The target was a WXG100 family type VII secretion target from Lachnospiraceae.

Target sequence: MGGELNINYTDLLEKSDIAENYCADLRKNMGCLYDAVNKLNGGWESPSKEEFVKVFREDFKKLEMMAENMIKISGCIRYAIDAYQKTERQVSNFIDEM

Starting nanobody, numbered sequentially along the chain: EVQLVESGGGLVQAGGSLRLSCAASGRLFSIYNMGWFRQAPGKERTFVARIISYNDSTYYADSVKGRFTISRDNAKNTVYLQMNSLKPEDTAIYYCAAKLSYEPDDPFDYWGQGTQVTVSS

Computed backbone of the complex, before any changes:
């Protein structure tokens, strides 16, 4: 059981770093989009504008929540890796003390 | 989640300068919109300054515009408030705050414990 299960912590941490970088890029693009829509709102006079801005703001809030959840997932992965490494050290120390 | 710790407060003479620091713990500091607020004795907490994560745009309360400067150093996970031309009215506990929301009116989600700034005449 234990001897056949290997966890490549380095690969998992690398994947987590990549995901966090994508999240940071997504957030930058979200900021640019937010500003662009606000500028459009200020220059657009149409009965359709208010509904467009309303729908945009609702969808933008959902996008913010998704980005926040991606950050939480990355944190959970790092926490799990730390917990596994701590457990492995404890087991190794016990065996060595036998 | 992010934890915030302010420092650099103290006693200063009117007309003087002081620089507050806010050290942030946690990952992805660079994506957080950061702000400074202050609370004078017996008053409500009020907005001082804000810096936006995606382009470092800054916003200030009218009472501090031209005297205070907010900045950030993402490599050090730190936000600063440079306070120049200090007045007795600037006496307050200064709080660092963080949020992910780009909406100006949405509340800040994370707060520090505050640092006391006292300006004597």
């Amino acid at each position: 059981m234990g001897g056949e299960l290997n966890i490549n912590y380095t690969d998992l941490l690398e994947k987590s770093d990549i995901a966090e970088n994508y999240c940071a890029d997504l957030r930058k693009n979200m900021g640019c989009l937010y500003d662009a829509v606000n500028k459009l709102n200020g220059g657009w006079e149409s009965p359709s504008k208010e509904e467009f801005v309303k729908v945009f703001r609702e969808d933008f809030k959902k996008l913010e929540m998704m980005a926040e959840n991606m950050i939480k997932i990355s944190g959970c992965i790092r926490y799990a890796i730390d917990a596994y490494q701590k457990t492995e050290r404890q087991v190794s120390n016990f065996i060595d003390e036998m | 989640e992010v934890q915030l710790v302010e420092s650099g407060g103290g006693l200063v003479q009117a007309g003087g300068s002081l620089r507050l620091s806010c050290a942030a713990s946690g990952r992805l500091f660079s994506i957080y919109n950061m702000g400074w607020f202050r609370q004078a004795p017996g008053k409500e907490r009020t907005f001082v300054a804000r810096i936006i994560s995606y382009n470092d745009s800054t916003y200030y309360a009218d009472s501090v515009k031209g005297r205070f400067t907010i900045s950030r150093d993402n490599a050090k996970n730190t936000v600063y408030l440079q306070m120049n031309s200090l007045k007795p009215e600037d006496t307050a506990i200064y709080y660092c705050a963080a949020k992910l929301s780009y909406e100006p009116d949405d509340p800040f989600d994370y707060w520090g414990q505050g640092t006391q700034v006292t300006v004597s005449s």

Nothing was tested at the bench, so all structures and binding effects here are computed predictions.

Round 1 changed the binder from L to Y at position 28, I to Y at 31, Y to E at 54 and D to Y at 106. The set was predicted to weaken binding greatly, and the starting design remained the running best. No reliable pose emerged. The larger rings may have crowded target I71, where L28 and I31 had packed, while E54 risked repulsion from target D35 and Y106 could not keep the salt bridge to target K61.

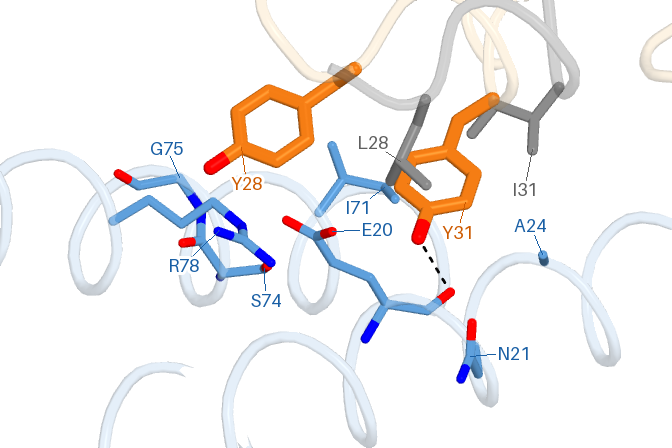
I to Y at 31 and L to Y at 28 near target E20, A24 and I71, with old side chains gray, new ones orange and target residues blue. These views use one predicted model apiece and draw its polar contacts as dashes; the discussion ignores those that don't recur across predictions.

Round 2 made two mutations, Y to F at position 54 in CDR2 and L to Y at 100 in CDR3. The pair was predicted to strengthen binding and became the running best. Y100 kept the leucine's contacts with target R27 and E68, added packing on E64, and hydrogen-bonded to the backbones of E64 and E68. F54 packed as before but lost the hydrogen bond to target D35, so position 100 seemed the likelier source of the gain.

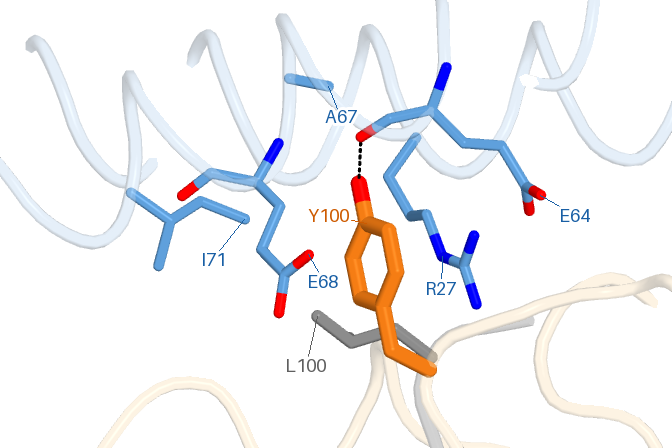
L to Y at 100, with target R27, E64 and E68.

In round 3, L to T at position 28, I to V at 31 and Y to L at 102 were together predicted to be beneficial, and were carried forward. T28 still touched target E20 and I71, and V31 reached I71 but lost a backbone hydrogen bond to target R27. L102 gave up target G31 and the hydrogen bond to that arginine's backbone. Binder Y32 newly engaged target E68, although Y100 lost its bonds to the E64 and E68 backbones. This mixed exchange did not clearly explain the improvement.

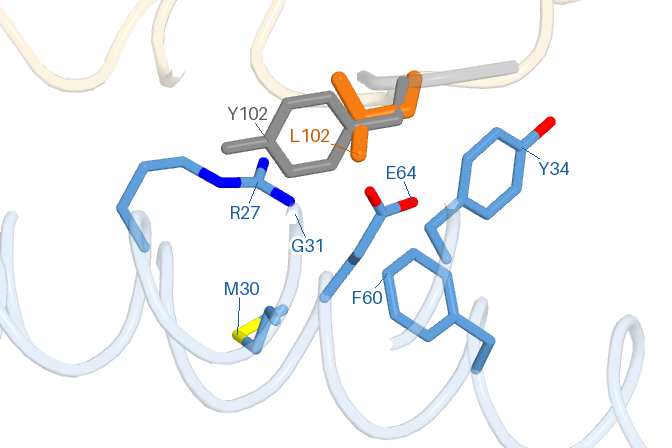
Y to L at 102, with target R27, Y34 and F60.

Round 4 combined T to L at position 28, F to Y at 54, S to G at 101 and L to F at 102. Predicted to strengthen binding, this design became the running best. F102 added target M30, G31 and E64 to its packing, suggesting that a flat ring suited this patch. L28 reached target C23, and Y54 recovered its hydrogen bond to D35. G101 lost the serine's bond to target E64, but binder V31, N33 and S53 all gained hydrogen bonds to target R27.

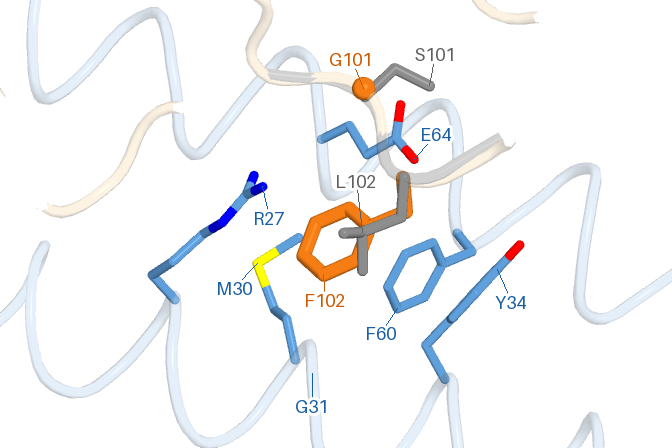
L to F at 102 and S to G at 101, with target M30, Y34, F60 and E64.

Round 5 tried Y to H at position 54 and Y to M at 100, which were predicted to weaken binding and were not kept. H54 preserved the hydrogen bond to target D35, but M100 no longer packed on target E64, A67 or I71. Binder Y32 also let go of target E68. A flexible methionine probably covered this helical surface less well than the ring.

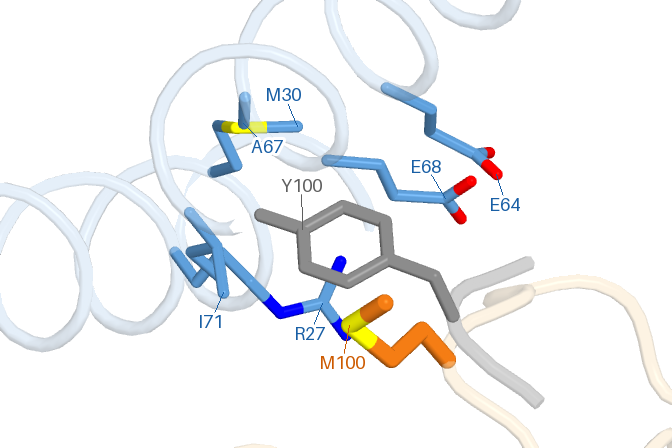
Y to M at 100, with target E64, A67, E68 and I71.

For round 6, the mutations were R to L at position 27, Y to F at 32, Y to H at 54 and Y to M at 110. They were predicted to be strongly deleterious and were dropped. The complex could not be placed with confidence. Leucine could not replace binder R27's salt bridges to target D17 and E20, and both tyrosine hydroxyls available to target E68 were gone.

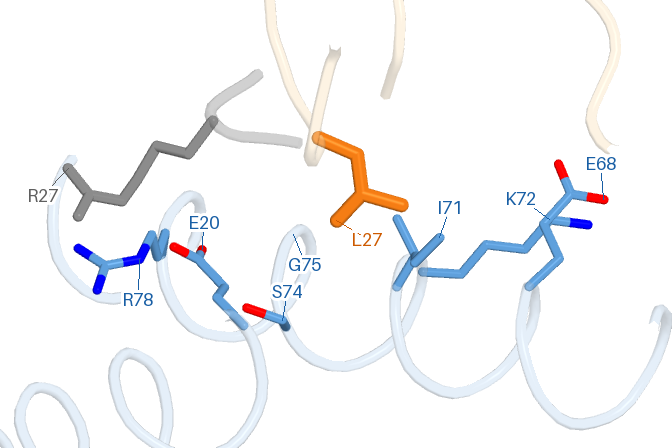
R to L at 27, overlaid on the earlier pose, with target E20 and R78.

Round 7 brought S to T at position 53, Y to L at 100 and F to Y at 102. Binding was predicted to weaken sharply, leaving the running best unchanged. T53 lost the hydrogen bond to target R27, and L100 lost target E64 and A67. Y102 kept the ring's packing and hydrogen-bonded to target R27, but its backbone bond to E64 disappeared.

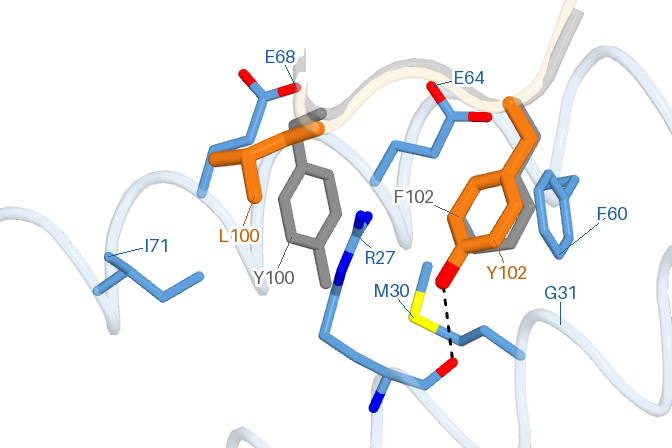
F to Y at 102 and Y to L at 100, with target R27, F60, E64 and E68.

In round 8, Y to H at position 32, S to Y at 53, Y to N at 54 and Y to M at 100 were predicted to weaken binding substantially and were discarded. H32 and N54 made no lasting contact where the tyrosines had held target E68 and D35. Y53 traded a hydrogen bond to target R27 for packing on G31 and C32, and M100 lost target E64 and A67. New contacts with target Y34 and N38 apparently did not compensate.

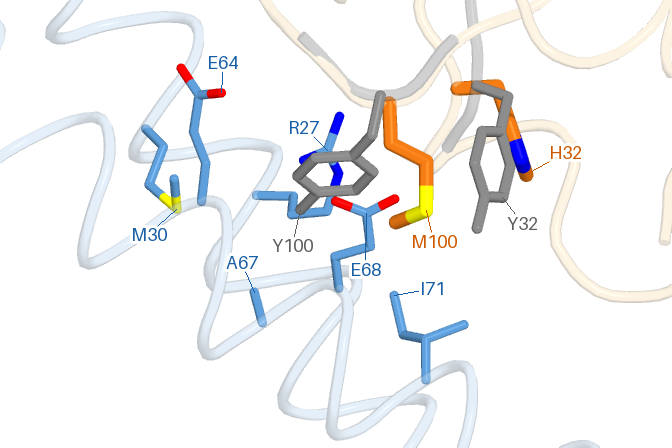
Y to M at 100 and Y to H at 32, with target R27, E64 and E68.

Round 9 paired L to I at position 28 with F to W at 102. The prediction was strongly deleterious, and neither was kept. I28 lost target C23, while W102 touched the same residues as phenylalanine. The contacts did not explain so large a drop, though the bulkier indole may have fitted poorly.

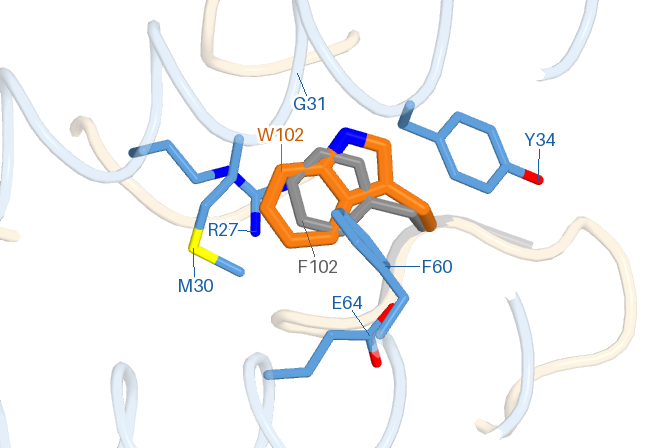
F to W at 102, with target M30, G31, Y34 and F60.

Round 10 introduced N to W at position 33, Y to V at 54 and F to S at 102. Predicted to weaken binding greatly, the variant was set aside. It had no dependable pose. N33 and Y54 had hydrogen-bonded to target R27 and D35, respectively, and serine was probably too small to replace F102 against target M30, Y34 and F60.

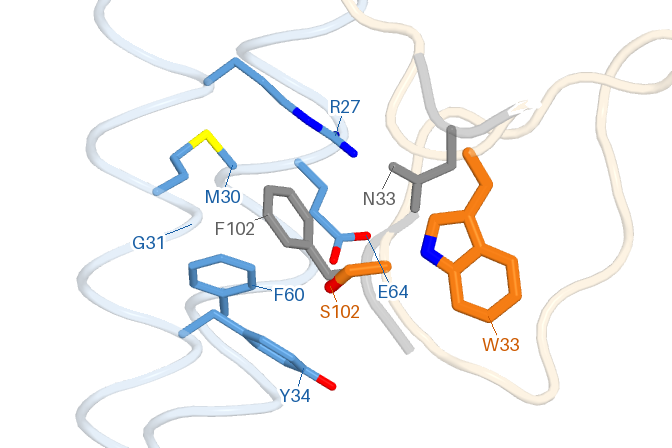
F to S at 102 and N to W at 33, overlaid on the earlier pose, with target R27, Y34 and F60.

The round 11 mutations, F to I at position 102, E to R at 103 and Y to V at 110, were predicted to be highly deleterious and were not adopted. No convincing complex formed. E103 had made a salt bridge with target R57, so reversing its charge plausibly created repulsion. The ring at 102 and Y110's hydrogen bond to target E68 were removed too.

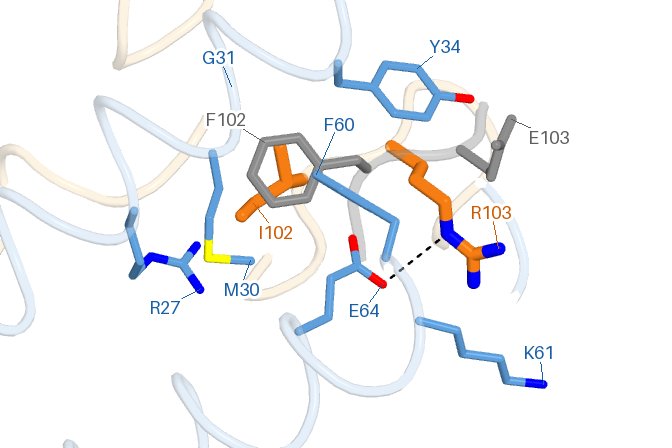
F to I at 102 and E to R at 103, with target Y34, F60 and K61.

Round 12 changed L to F at position 28, G to H at 101, E to I at 103 and P to L at 104. These were predicted to weaken binding severely, so the running best stood. The pose was uncertain. Isoleucine could not reproduce E103's polar contacts with target Y34 and R57. G101 and P104 had only grazed the target, but replacing them may have reshaped CDR3.

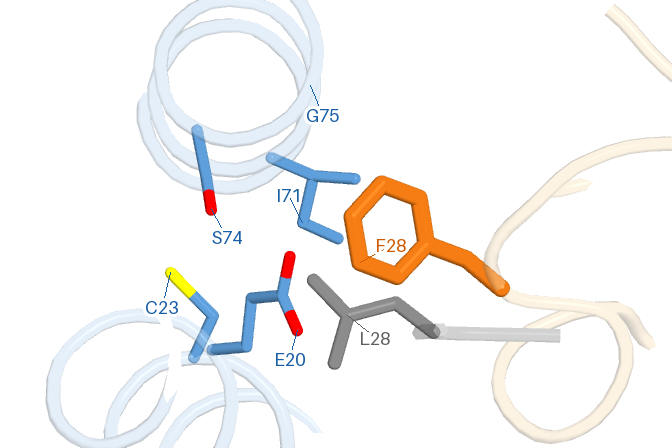
L to F at 28, with target E20, C23 and I71.

In round 13 came Y to M at position 54, Y to N at 100 and Y to H at 110. A large weakening of binding was predicted, and none was retained. N100 added a hydrogen bond to target R27 but packed only on E68, suggesting that polarity could not substitute for the ring's coverage. M54 lost the hydrogen bond to target D35, and H110 hardly reached E68.

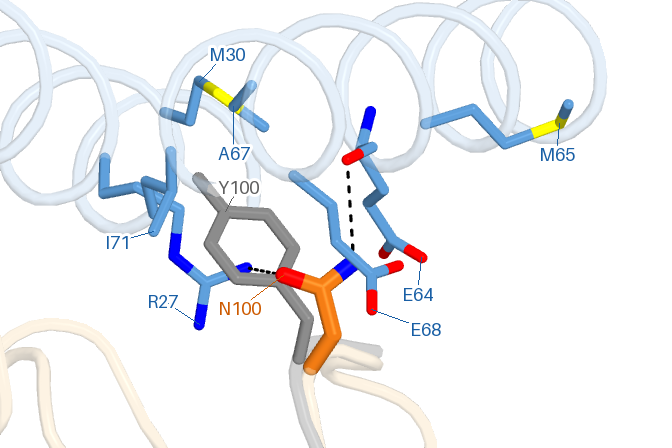
Y to N at 100, with target R27, A67, E68 and I71.

Round 14 tested L to A at position 28, N to R at 33 and Y to F at 54, a combination predicted to be strongly deleterious and left behind. There was no trustworthy pose. Alanine offered little to replace L28's packing on target C23 and I71, and R33 may have been repelled by target R27, the asparagine's former partner. F54 had been tolerated earlier, making it a weaker suspect.

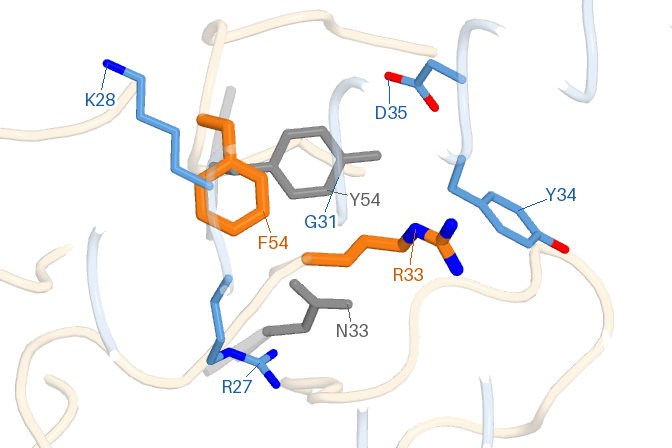
Y to F at 54 and N to R at 33, with target R27, G31 and D35.

With V to I at position 31, Y to L at 100, F to L at 102 and E to S at 103, round 15 was predicted to weaken binding greatly and was not pursued. Its placement was unresolved. The first three residues had each appeared in an earlier running best, so suspicion fell on their combination or on losing E103's salt bridge to target R57.

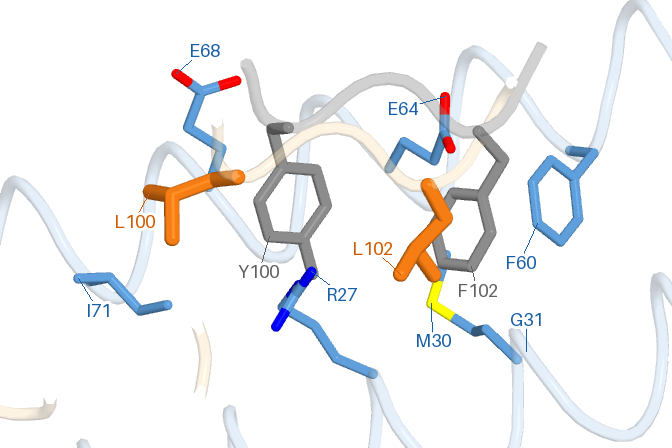
F to L at 102 and Y to L at 100, with target R27, F60 and E68.

Round 16 made S to E at position 53, Y to F at 54 and F to E at 102. They were predicted to be very deleterious and were dropped. No credible pose was found. E102 would have put a charge where the ring had packed on target M30 and F60, close to acidic E64, while F54 could not hydrogen-bond to target D35.

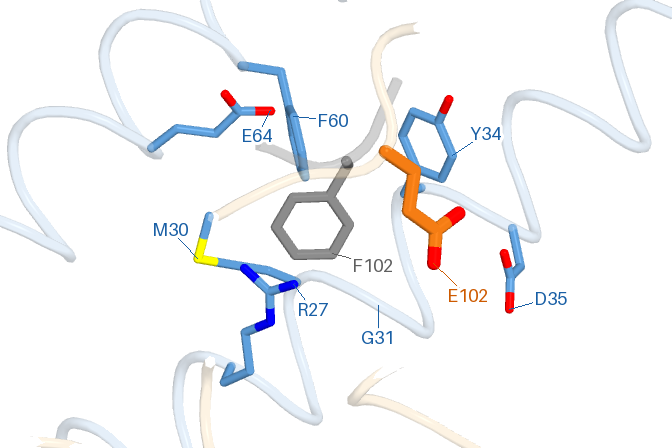
F to E at 102, overlaid on the earlier pose, with target M30, F60 and E64.

In round 17, L to I at position 28, V to I at 31, F to I at 102 and Y to R at 110 were predicted to weaken binding markedly and were not kept. The CDR1 isoleucines gained packing, and R110 formed a salt bridge with target E68. However, I102 packed only on target Y34 and F60, and binder Y32 and N33 lost their hydrogen bonds, which may have outweighed those gains.

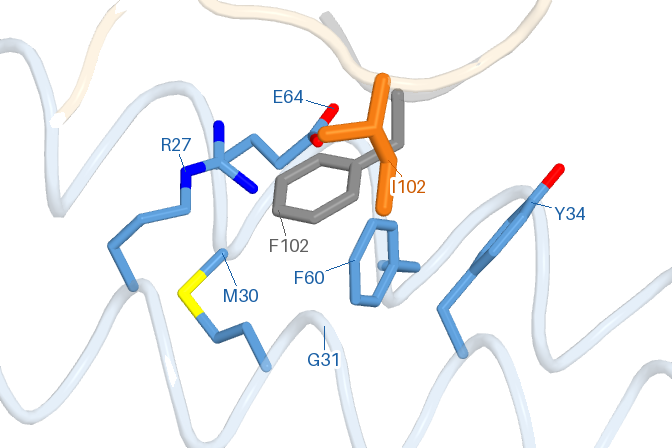
F to I at 102, with target R27, M30, Y34 and F60.

Round 18 combined Y to D at position 32, Y to F at 54 and Y to K at 110. The set was predicted to be strongly deleterious and was discarded. D32 left target E68 for a salt bridge with target R27, perhaps displacing binder V31 and N33, which both lost that arginine. K110 found no steady partner, and F54 lost the hydrogen bond to target D35.

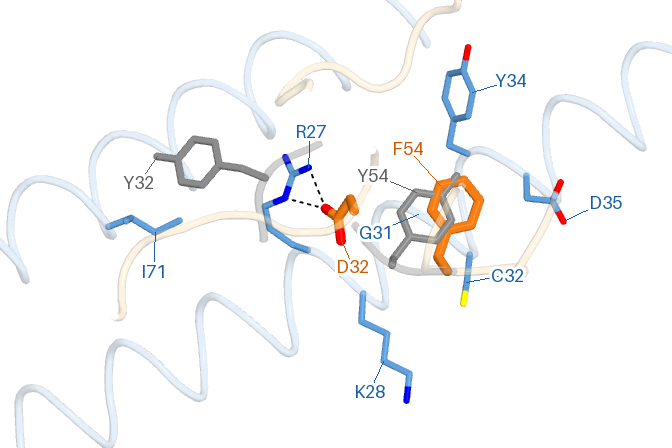
Y to F at 54 and Y to D at 32, with target R27, G31 and D35.

Round 19 tried L to T at position 28, Y to L at 100 and P to F at 104. Binding was predicted to weaken greatly, and the running best held. T28 lost target C23 and I71, L100 lost E64, A67 and E68, and F104 made no stable contact. Binder Y32 again released target E68, suggesting that it depended partly on Y100.

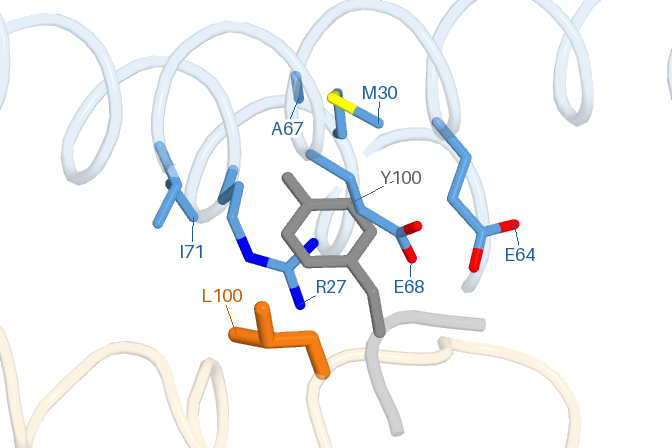
Y to L at 100, with target R27, E64, A67 and E68.

The round 4 design was the best overall, predicted to bind far more strongly than the start, with a moderately confident interface. It differed from the start by V31, Y100, G101 and F102.

Final sequence: EVQLVESGGGLVQAGGSLRLSCAASGRLFSVYNMGWFRQAPGKERTFVARIISYNDSTYYADSVKGRFTISRDNAKNTVYLQMNSLKPEDTAIYYCAAKYGFEPDDPFDYWGQGTQVTVSS

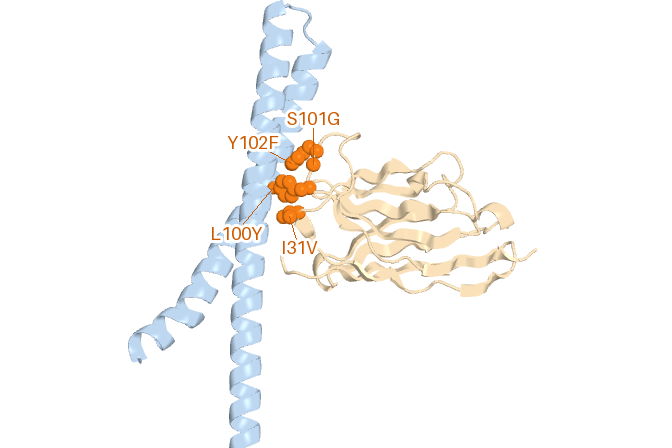
The final complex, with the target pale blue, the binder pale orange and side chains that differ from the start as orange spheres.

Mutations always came in groups, so preferences at single positions remained inferences. The predictions favored two rings in CDR3: tyrosine at 100 across target R27, E64, A67, E68 and I71, and phenylalanine at 102 against target M30, G31, Y34 and F60. They also favored leucine at 28 and valine at 31 for packing, and hydrogen bonds from binder V31's backbone, N33 and S53 to target R27. Tyrosines at 32 and 110 served target E68, and one at 54 served D35, though phenylalanine was tolerated there. Binder R27, E103 and D106 supplied complementary charges for target D17 and E20, R57, and K61, respectively. The changes to avoid, on these predictions, were removing or reversing those charges, giving up the ring at 100, placing tryptophan or a small polar or acidic residue at 102, and gaining a salt bridge at the expense of the hydrogen bonds around target R27 and E68.